# Side-chain swaps in a nanobody against a DUF4325 protein

A helix-borne glutamine stands out at this site, a polar residue touched by both CDR2 and CDR3 of the starting nanobody. The target is a DUF4325 domain-containing protein from the Patescibacteria group. All structures and binding effects here are computed, not measured, and may be mistaken.

Target: MTIQISKYGSLLVSRPAGHDAYLSAKAYLLNDSLDKIELDFSGVEVMTPSWLDEFLTPLKKEYGNKVELKFIENPTVQASLATISASEGK

Starting nanobody: QVQLQESGGGLVQAGGSLRLSCTTSGFDIKYAVLSWFRQAPGEEREFVGRILVGGGTTRYADSVKGRFTISRDNAKNTFYLQMNSLKTEDTAVYYCAALDLGRLERYWGQGTQVTVSS

Modelled complex:
Amino acid sequence: MTIQISKYGSLLVSRPAGHDAYLSAKAYLLNDSLDKIELDFSGVEVMTPSWLDEFLTPLKKEYGNKVELKFIENPTVQASLATISASEGK
Amino acid sequence: QVQLQESGGGLVQAGGSLRLSCTTSGFDIKYAVLSWFRQAPGEEREFVGRILVGGGTTRYADSVKGRFTISRDNAKNTFYLQMNSLKTEDTAVYYCAALDLGRLERYWGQGTQVTVSS
Repeated sequence: MTIQISKYGSLLVSRPAGHDAYLSAKAYLLNDSLDKIELDFSGVEVMTPSWLDEFLTPLKKEYGNKVELKFIENPTVQASLATISASEGK
Repeated sequence: QVQLQESGGGLVQAGGSLRLSCTTSGFDIKYAVLSWFRQAPGEEREFVGRILVGGGTTRYADSVKGRFTISRDNAKNTFYLQMNSLKTEDTAVYYCAALDLGRLERYWGQGTQVTVSS
């Protein structure tokens, strides 16, 4: 299945908003039978590590390698991904 | 499968320059955020810098800003760390790393020693 991240807004900057987006996705879109979850980042204008950490971290913990990302050319998306992935051990 | 291998480390005098290379295989670095880290004896691994996909946007640790430059050659599946104005404090094992954005997987090299003598 594909989750359009910009459905949660084009300015994705706060931790509470990221948490709310994850809870919404879990309640209405996600289930245990999914083989693949694609996150589509088209339409995102600004993203912060705080928003992304609240959405992606629990999703990756639950679904692991089933999570795939698309349309990640936006620099704030890439920087947020790098921040939550690289600096988690620091 | 996926392999990252650093090369170009060695002994250099303070004020000198050194260029590290990271040769990769098993994935396409065009779609990866590429980074360098370092670890001195008795210290935790420290971020040195990274370069994003596409436009070459970079970020560096304050301790190396203005002296170190990351670049990539996607066609050769290789990326680099140019180190100028080296200081004895830059002595460390340097690690290259790649974050494959498609799968959210991070891969590490084995490390190369850089020793800066006074």

Numbering runs sequentially along each chain, without an antibody scheme. Every swap is in the nanobody, and each mutant is compared with the parent sequence, the best design so far. Swaps carry forward only where stated.

## L101F

Leu101 in CDR3 rests against the target's Ile72, Gln78 and Leu81. With phenylalanine there, the modelled interface deteriorates. The mutant cannot be placed reliably, perhaps because the ring does not fit with its present neighbours.

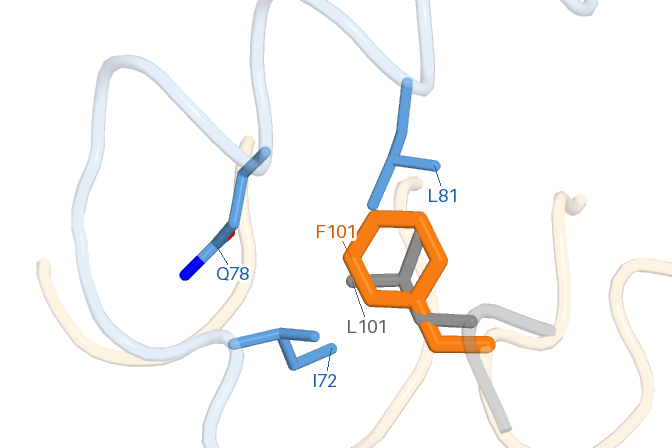
L101F beside target Ile72, Gln78 and Leu81, with the old side chain gray, the new one orange and target residues blue. Only one of the repeated predictions is pictured each time, with dashes for its possible hydrogen bonds; the text follows the consensus of the predictions, so the two can differ.

## R50Y and L101M

Arg50 in CDR2 grazes target Ala79, Ala82 and Thr83, while Leu101 covers the patch around Ile72. The modelled interface deteriorates, leaving the binding geometry uncertain. Either the lost charge or the more flexible methionine could be responsible.

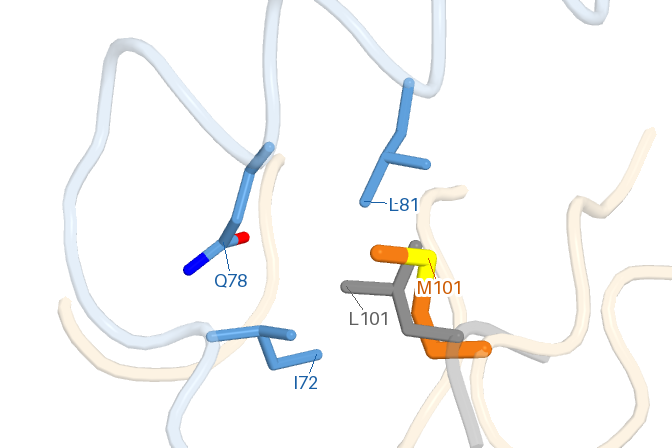
L101M with target Ile72, Gln78 and Leu81.

## L99Y

Tyrosine replaces Leu99, a CDR3 residue lying against target Ser85. The modelled interface deteriorates. No dependable arrangement emerges, and the longer side chain may lack room as the nanobody currently sits.

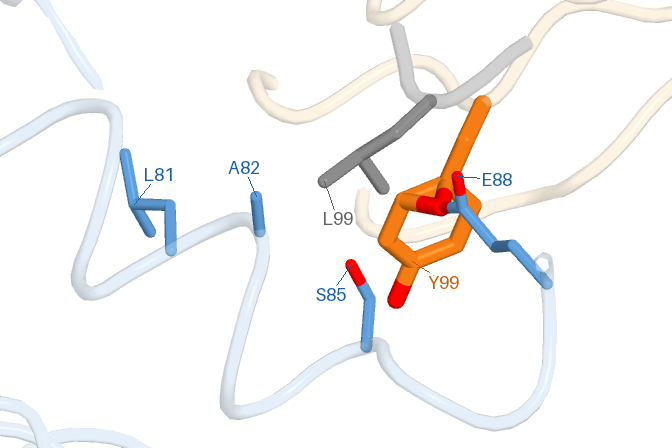
L99Y near target Leu81, Ala82, Ser85 and Glu88.

## L52F, L101K and G102N

Leu52 in CDR2 contacts target Pro75, Gln78 and Ala79, Leu101 meets Ile72, Gln78 and Leu81, and Gly102 skims Glu68 and Leu69. Under these swaps the modelled interface deteriorates and the pose becomes doubtful. Burying lysine among nonpolar groups is a plausible cost, though it is not isolated.

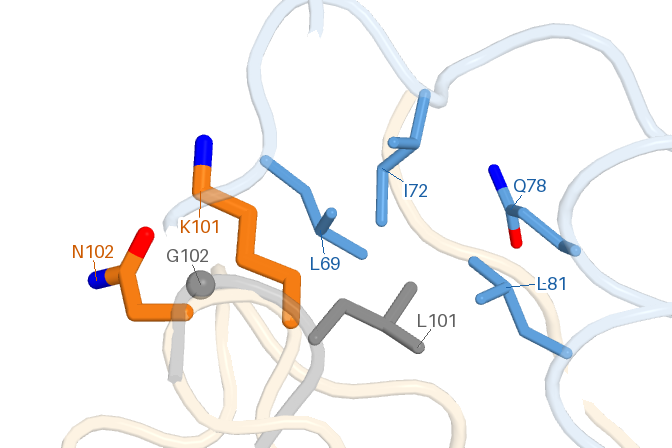
L101K and G102N with target Leu69, Ile72, Gln78 and Leu81.

## L52V, L99F and L101H

These leucines line the target helix running from Pro75 past Ser85. When they change together, the modelled interface deteriorates. With no trustworthy new contacts, the loss cannot be assigned to one swap.

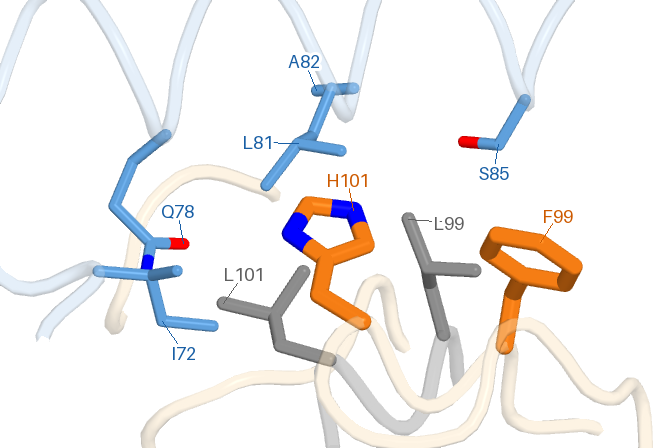
L101H and L99F with target Ile72, Gln78, Leu81, Ala82 and Ser85.

## L99I

Leu99, next to target Ser85, becomes its isomer. The modelled interface deteriorates, and placement is uncertain. Isoleucine is similarly hydrophobic but branches nearer the backbone, so shape probably matters here.

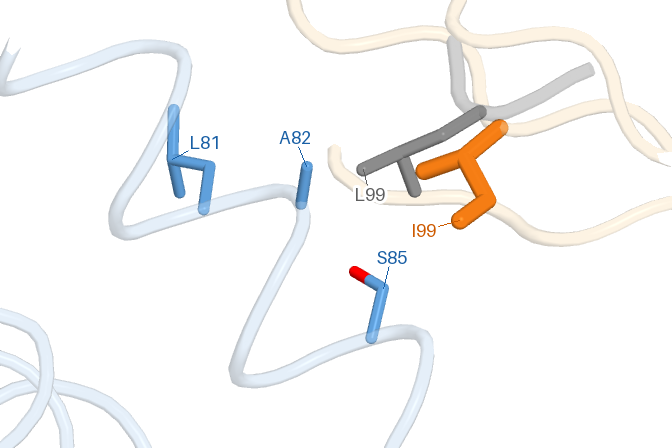
L99I beside target Leu81, Ala82 and Ser85.

## R106A

Arg106 in CDR3 leans on target Ala86. On trimming it to alanine, the modelled interface deteriorates and no reliable pose remains. Arginine's reach or polar tip may help secure this edge of the site.

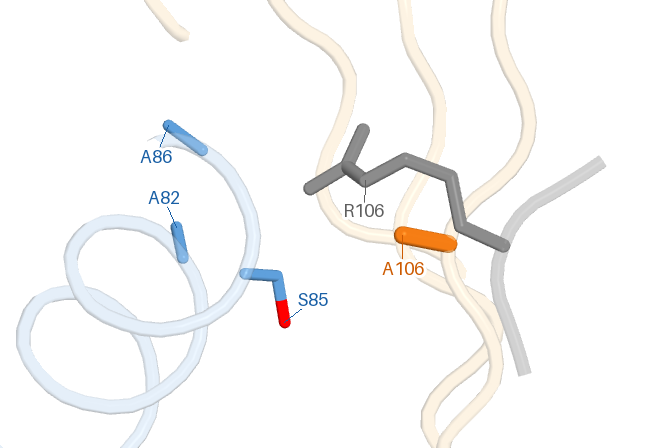
R106A with target Ala82, Ser85 and Ala86.

## R103Q

Arg103 in CDR3 forms a salt bridge with target Glu68. With neutral glutamine, the modelled interface is essentially unchanged, and the parent sequence stays. Gln103 only brushes target Lys60, Val67 and Glu68, suggesting that the bridge contributes little.

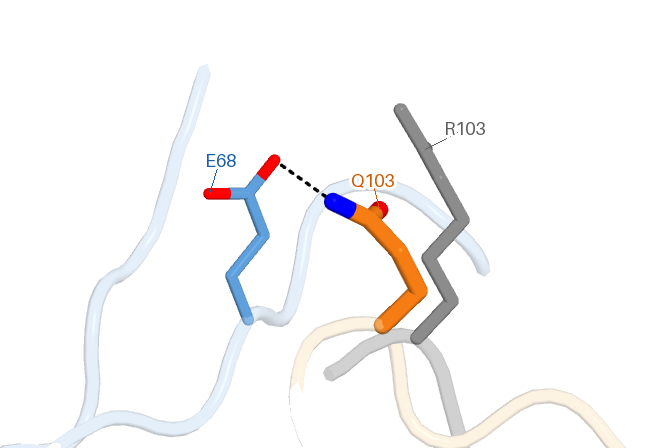
R103Q opposite target Glu68.

## L52W

Tryptophan takes the place of Leu52 against target Pro75, Gln78 and Ala79. The modelled interface deteriorates. The new contacts are unresolved, but the indole may be too bulky so close to the helix.

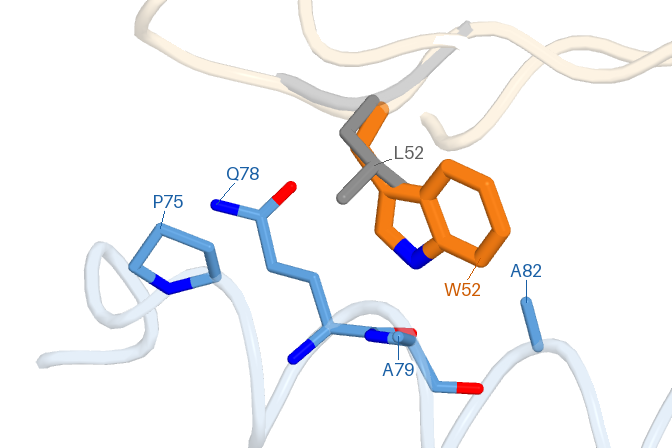
L52W, laid onto the parent's pose, with target Pro75, Gln78, Ala79 and Ala82.

## L52Y, L101Y and L104I

Leu52 and Leu101 flank target Gln78, and Leu104 nestles among target Leu56, Lys60 and Leu69. The modelled interface deteriorates in this mutant, which lacks a convincing pose. Added hydroxyls, bulk or altered branching could each disturb nonpolar packing.

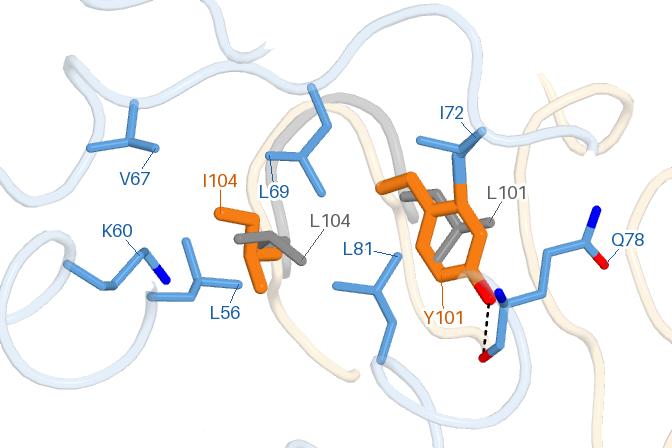
L101Y and L104I with target residues including Leu56, Leu69, Ile72 and Leu81.

## G102P

Gly102 in CDR3, in marginal contact with target Glu68 and Leu69, becomes proline. The modelled interface improves, and this mutant becomes the parent sequence. Pro102 makes a backbone-to-backbone hydrogen bond with target Leu69, and nanobody Leu99 gains contact with target Leu81. Proline has no amide hydrogen, so its carbonyl must be the acceptor. Its ring probably holds the loop in a shape that presents this oxygen to the target strand.

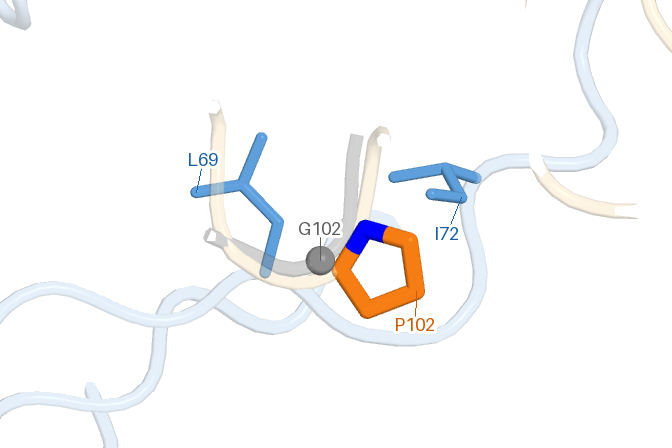
G102P beside target Leu69 and Ile72.

## V33T and L101A

Val33 in CDR1 lightly touches target Gln78 and Ala82, while Leu101 sits among Ile72, Gln78 and Leu81. The modelled interface deteriorates sharply, with no credible placement. Stripping hydrophobic bulk from position 101 is a likely cause, although the polar threonine may contribute.

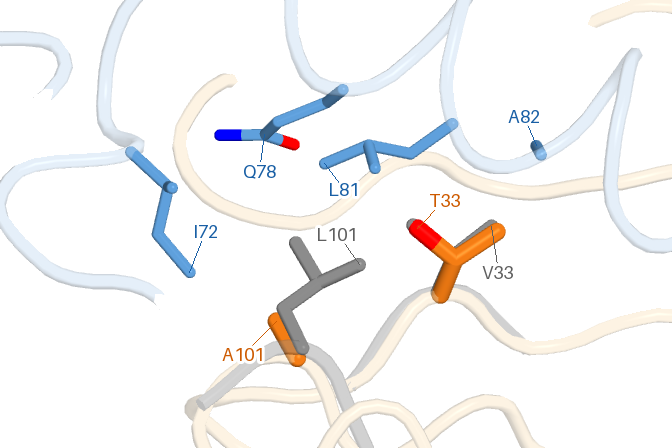
L101A and V33T, laid onto the parent's pose, with target Ile72, Gln78, Leu81 and Ala82.

## R50F and P102W

Aromatics replace Arg50, at the fringe of target Ala79 and Ala82, and Pro102, hydrogen-bonded to target Leu69. The modelled interface deteriorates greatly and its geometry is unclear. Losing proline's restraint would explain this, but R50F is not tested separately.

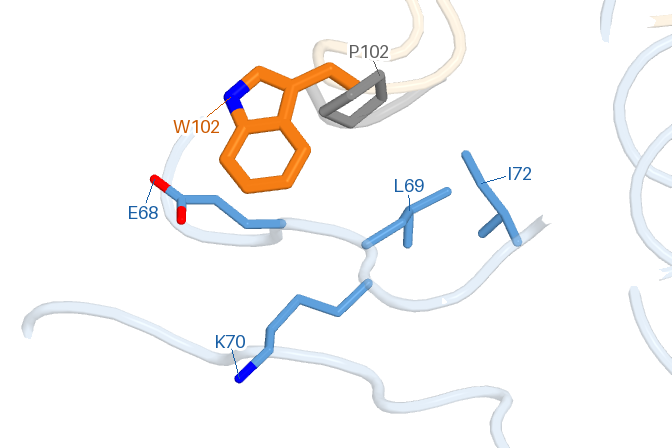
P102W with target Glu68, Leu69, Lys70 and Ile72.

## L52D, V53W and L104A

Leu52 touches target Pro75 and Gln78, Val53 contacts Gln78 and bonds to it through its own backbone, and Leu104 meets target Leu56, Lys60 and Leu69. Here the modelled interface deteriorates severely, and the pose is unreliable. New charge, extra bulk and an emptied hydrophobic patch are all possible causes.

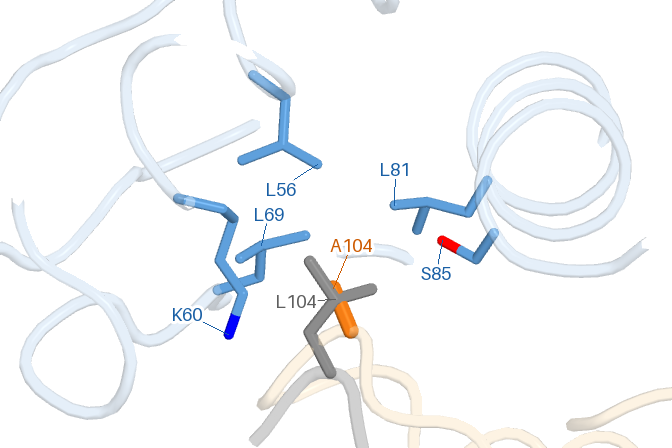
L104A among target Leu56, Lys60, Leu69, Leu81 and Ser85.

## L101F on the Pro102 parent

Phenylalanine again replaces Leu101 against target Ile72, Gln78 and Leu81, now with proline next door. The modelled interface deteriorates steeply, again without a settled pose. Proline alone evidently does not help the ring fit.

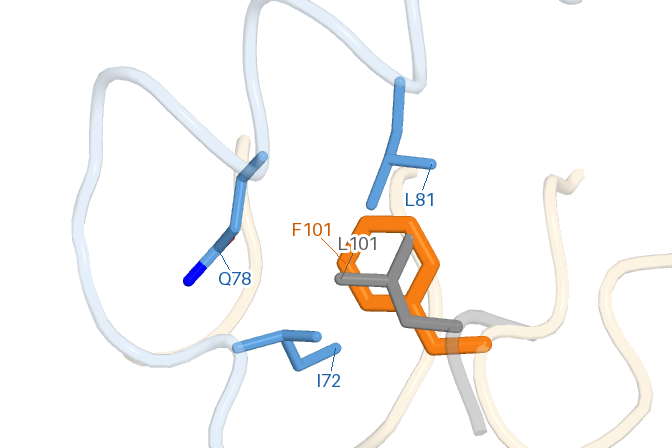
L101F with target Ile72, Gln78 and Leu81.

## L52V

Leu52, against target Pro75 and Gln78, is shortened to valine. The modelled interface deteriorates by a wide margin. Its contacts are uncertain, but valine may fall short of the surface that leucine reaches.

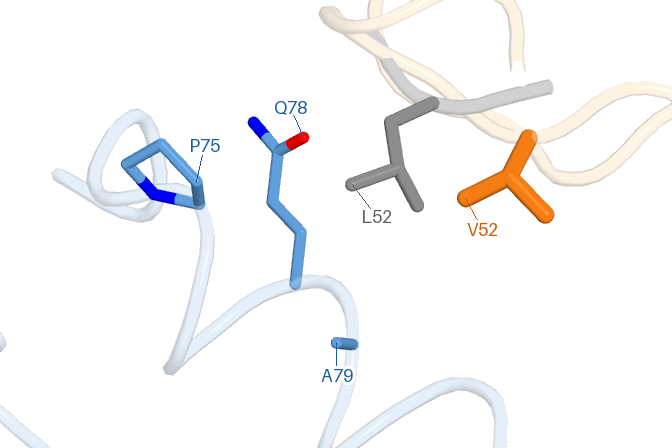
L52V near target Pro75, Gln78 and Ala79.

## L52G, L99I and R106Y

Leu52 meets target Pro75 and Gln78, Leu99 meets Leu81 and Ser85, and Arg106 now only skirts Ala82, Ser85 and Ala86. The modelled interface deteriorates heavily, with no clear docking arrangement. L99I is already unfavourable in the starting design, and removing the side chain at 52 may add to the cost.

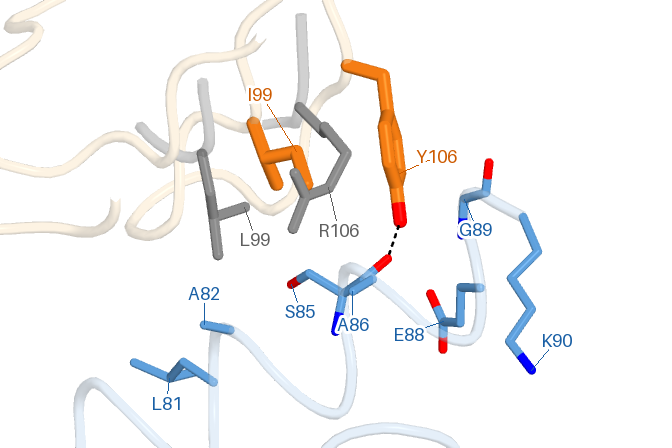
R106Y and L99I with target residues including Leu81, Ala82, Ser85 and Ala86.

## L52V, L99Y and L101F

Leu52 contacts target Pro75 and Gln78, Leu99 contacts Leu81 and Ser85, and Leu101 contacts Ile72, Gln78 and Leu81. With all three swapped, the modelled interface improves, although each swap is harmful when tried alone. This is the new parent sequence.

The nanobody shifts on the target. Val52 moves to target Ala82, Tyr99 lies against Ser85, and Phe101 adds Ala82 to the leucine's former partners. Nanobody Val53 loses its hold on target Gln78, while Tyr31 in CDR1 gains contact with target Ile72 and Glu73, hydrogen-bonding to the latter. A smaller residue at 52 may permit a repositioning that accommodates both rings. The earlier L52V, L99F and L101H mutant suggests that the particular rings, or Pro102, also matter.

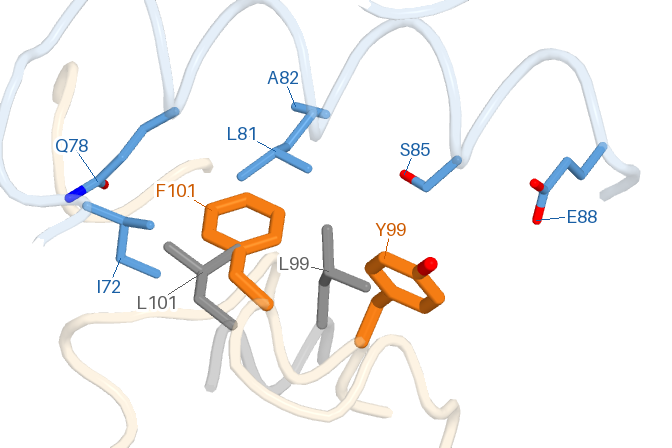
L101F and L99Y with target Ile72, Gln78, Leu81, Ala82, Ser85 and Glu88.

## Y31S and G55L

Tyr31 lies against target Ile72 and Glu73, with a hydrogen bond to Glu73, while Gly55 in CDR2 hardly reaches target Gln78. The modelled interface improves greatly, and both swaps are kept.

Leu55 covers target Pro75, Gln78 and Ala79, the surface originally held by nanobody Leu52. Ser31 retains only faint contact with target Ile72 and Gln78, and nanobody Glu105 gains a salt bridge to target Lys60. Covering the vacated patch plausibly drives the gain, but neither swap is isolated, and removing the tyrosine may also ease the fit.

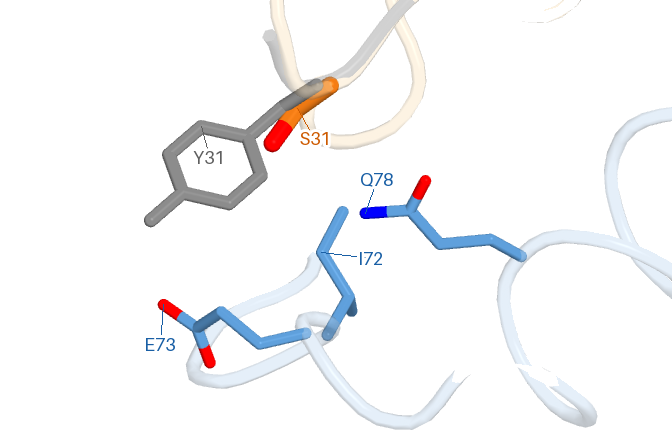
Y31S beside target Ile72, Glu73 and Gln78.

## Y31S, L52V, G55L, L99Y, L101F and G102P together

The last mutant is the best overall. Its modelled interface improves greatly on the start and is predicted with confidence.

Final nanobody: QVQLQESGGGLVQAGGSLRLSCTTSGFDIKSAVLSWFRQAPGEEREFVGRIVVGLGTTRYADSVKGRFTISRDNAKNTFYLQMNSLKTEDTAVYYCAAYDFPRLERYWGQGTQVTVSS

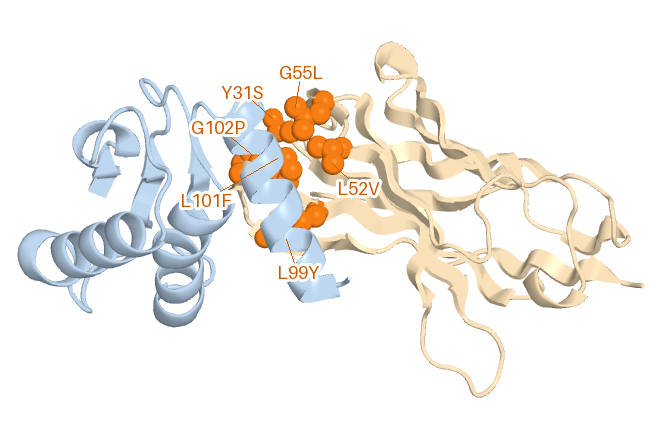
The final complex, with the target pale blue, the nanobody pale orange and side chains that differ from the start as orange spheres.

The predictions favor nonpolar cover along the target's Gln78 helix: nanobody Leu55 over Pro75 and Ala79, compact Val33 and Val52 against Ala82, Phe101 between Ile72 and Leu81, and Tyr99 at Ser85. Val52, Tyr99 and Phe101 are favored as a set, and not singly.

Beside the target strand, they favor proline at 102, backbone-bonded to target Leu69. Leu104 remains against target Leu56, Lys60 and Leu69, although its replacements are only tested alongside other swaps. Polar contacts complete the interface, with Glu105 pairing with target Lys60 and Arg106 bonding to the backbone of target Ser85. Arg103 ends up bonding to target Lys60 through its own backbone, and its charge appears dispensable in the starting design.

The models argue against tryptophan at 52, isoleucine at 99 and alanine at 106. Less directly, since other swaps accompany them, they also disfavor small, polar or charged side chains at 101.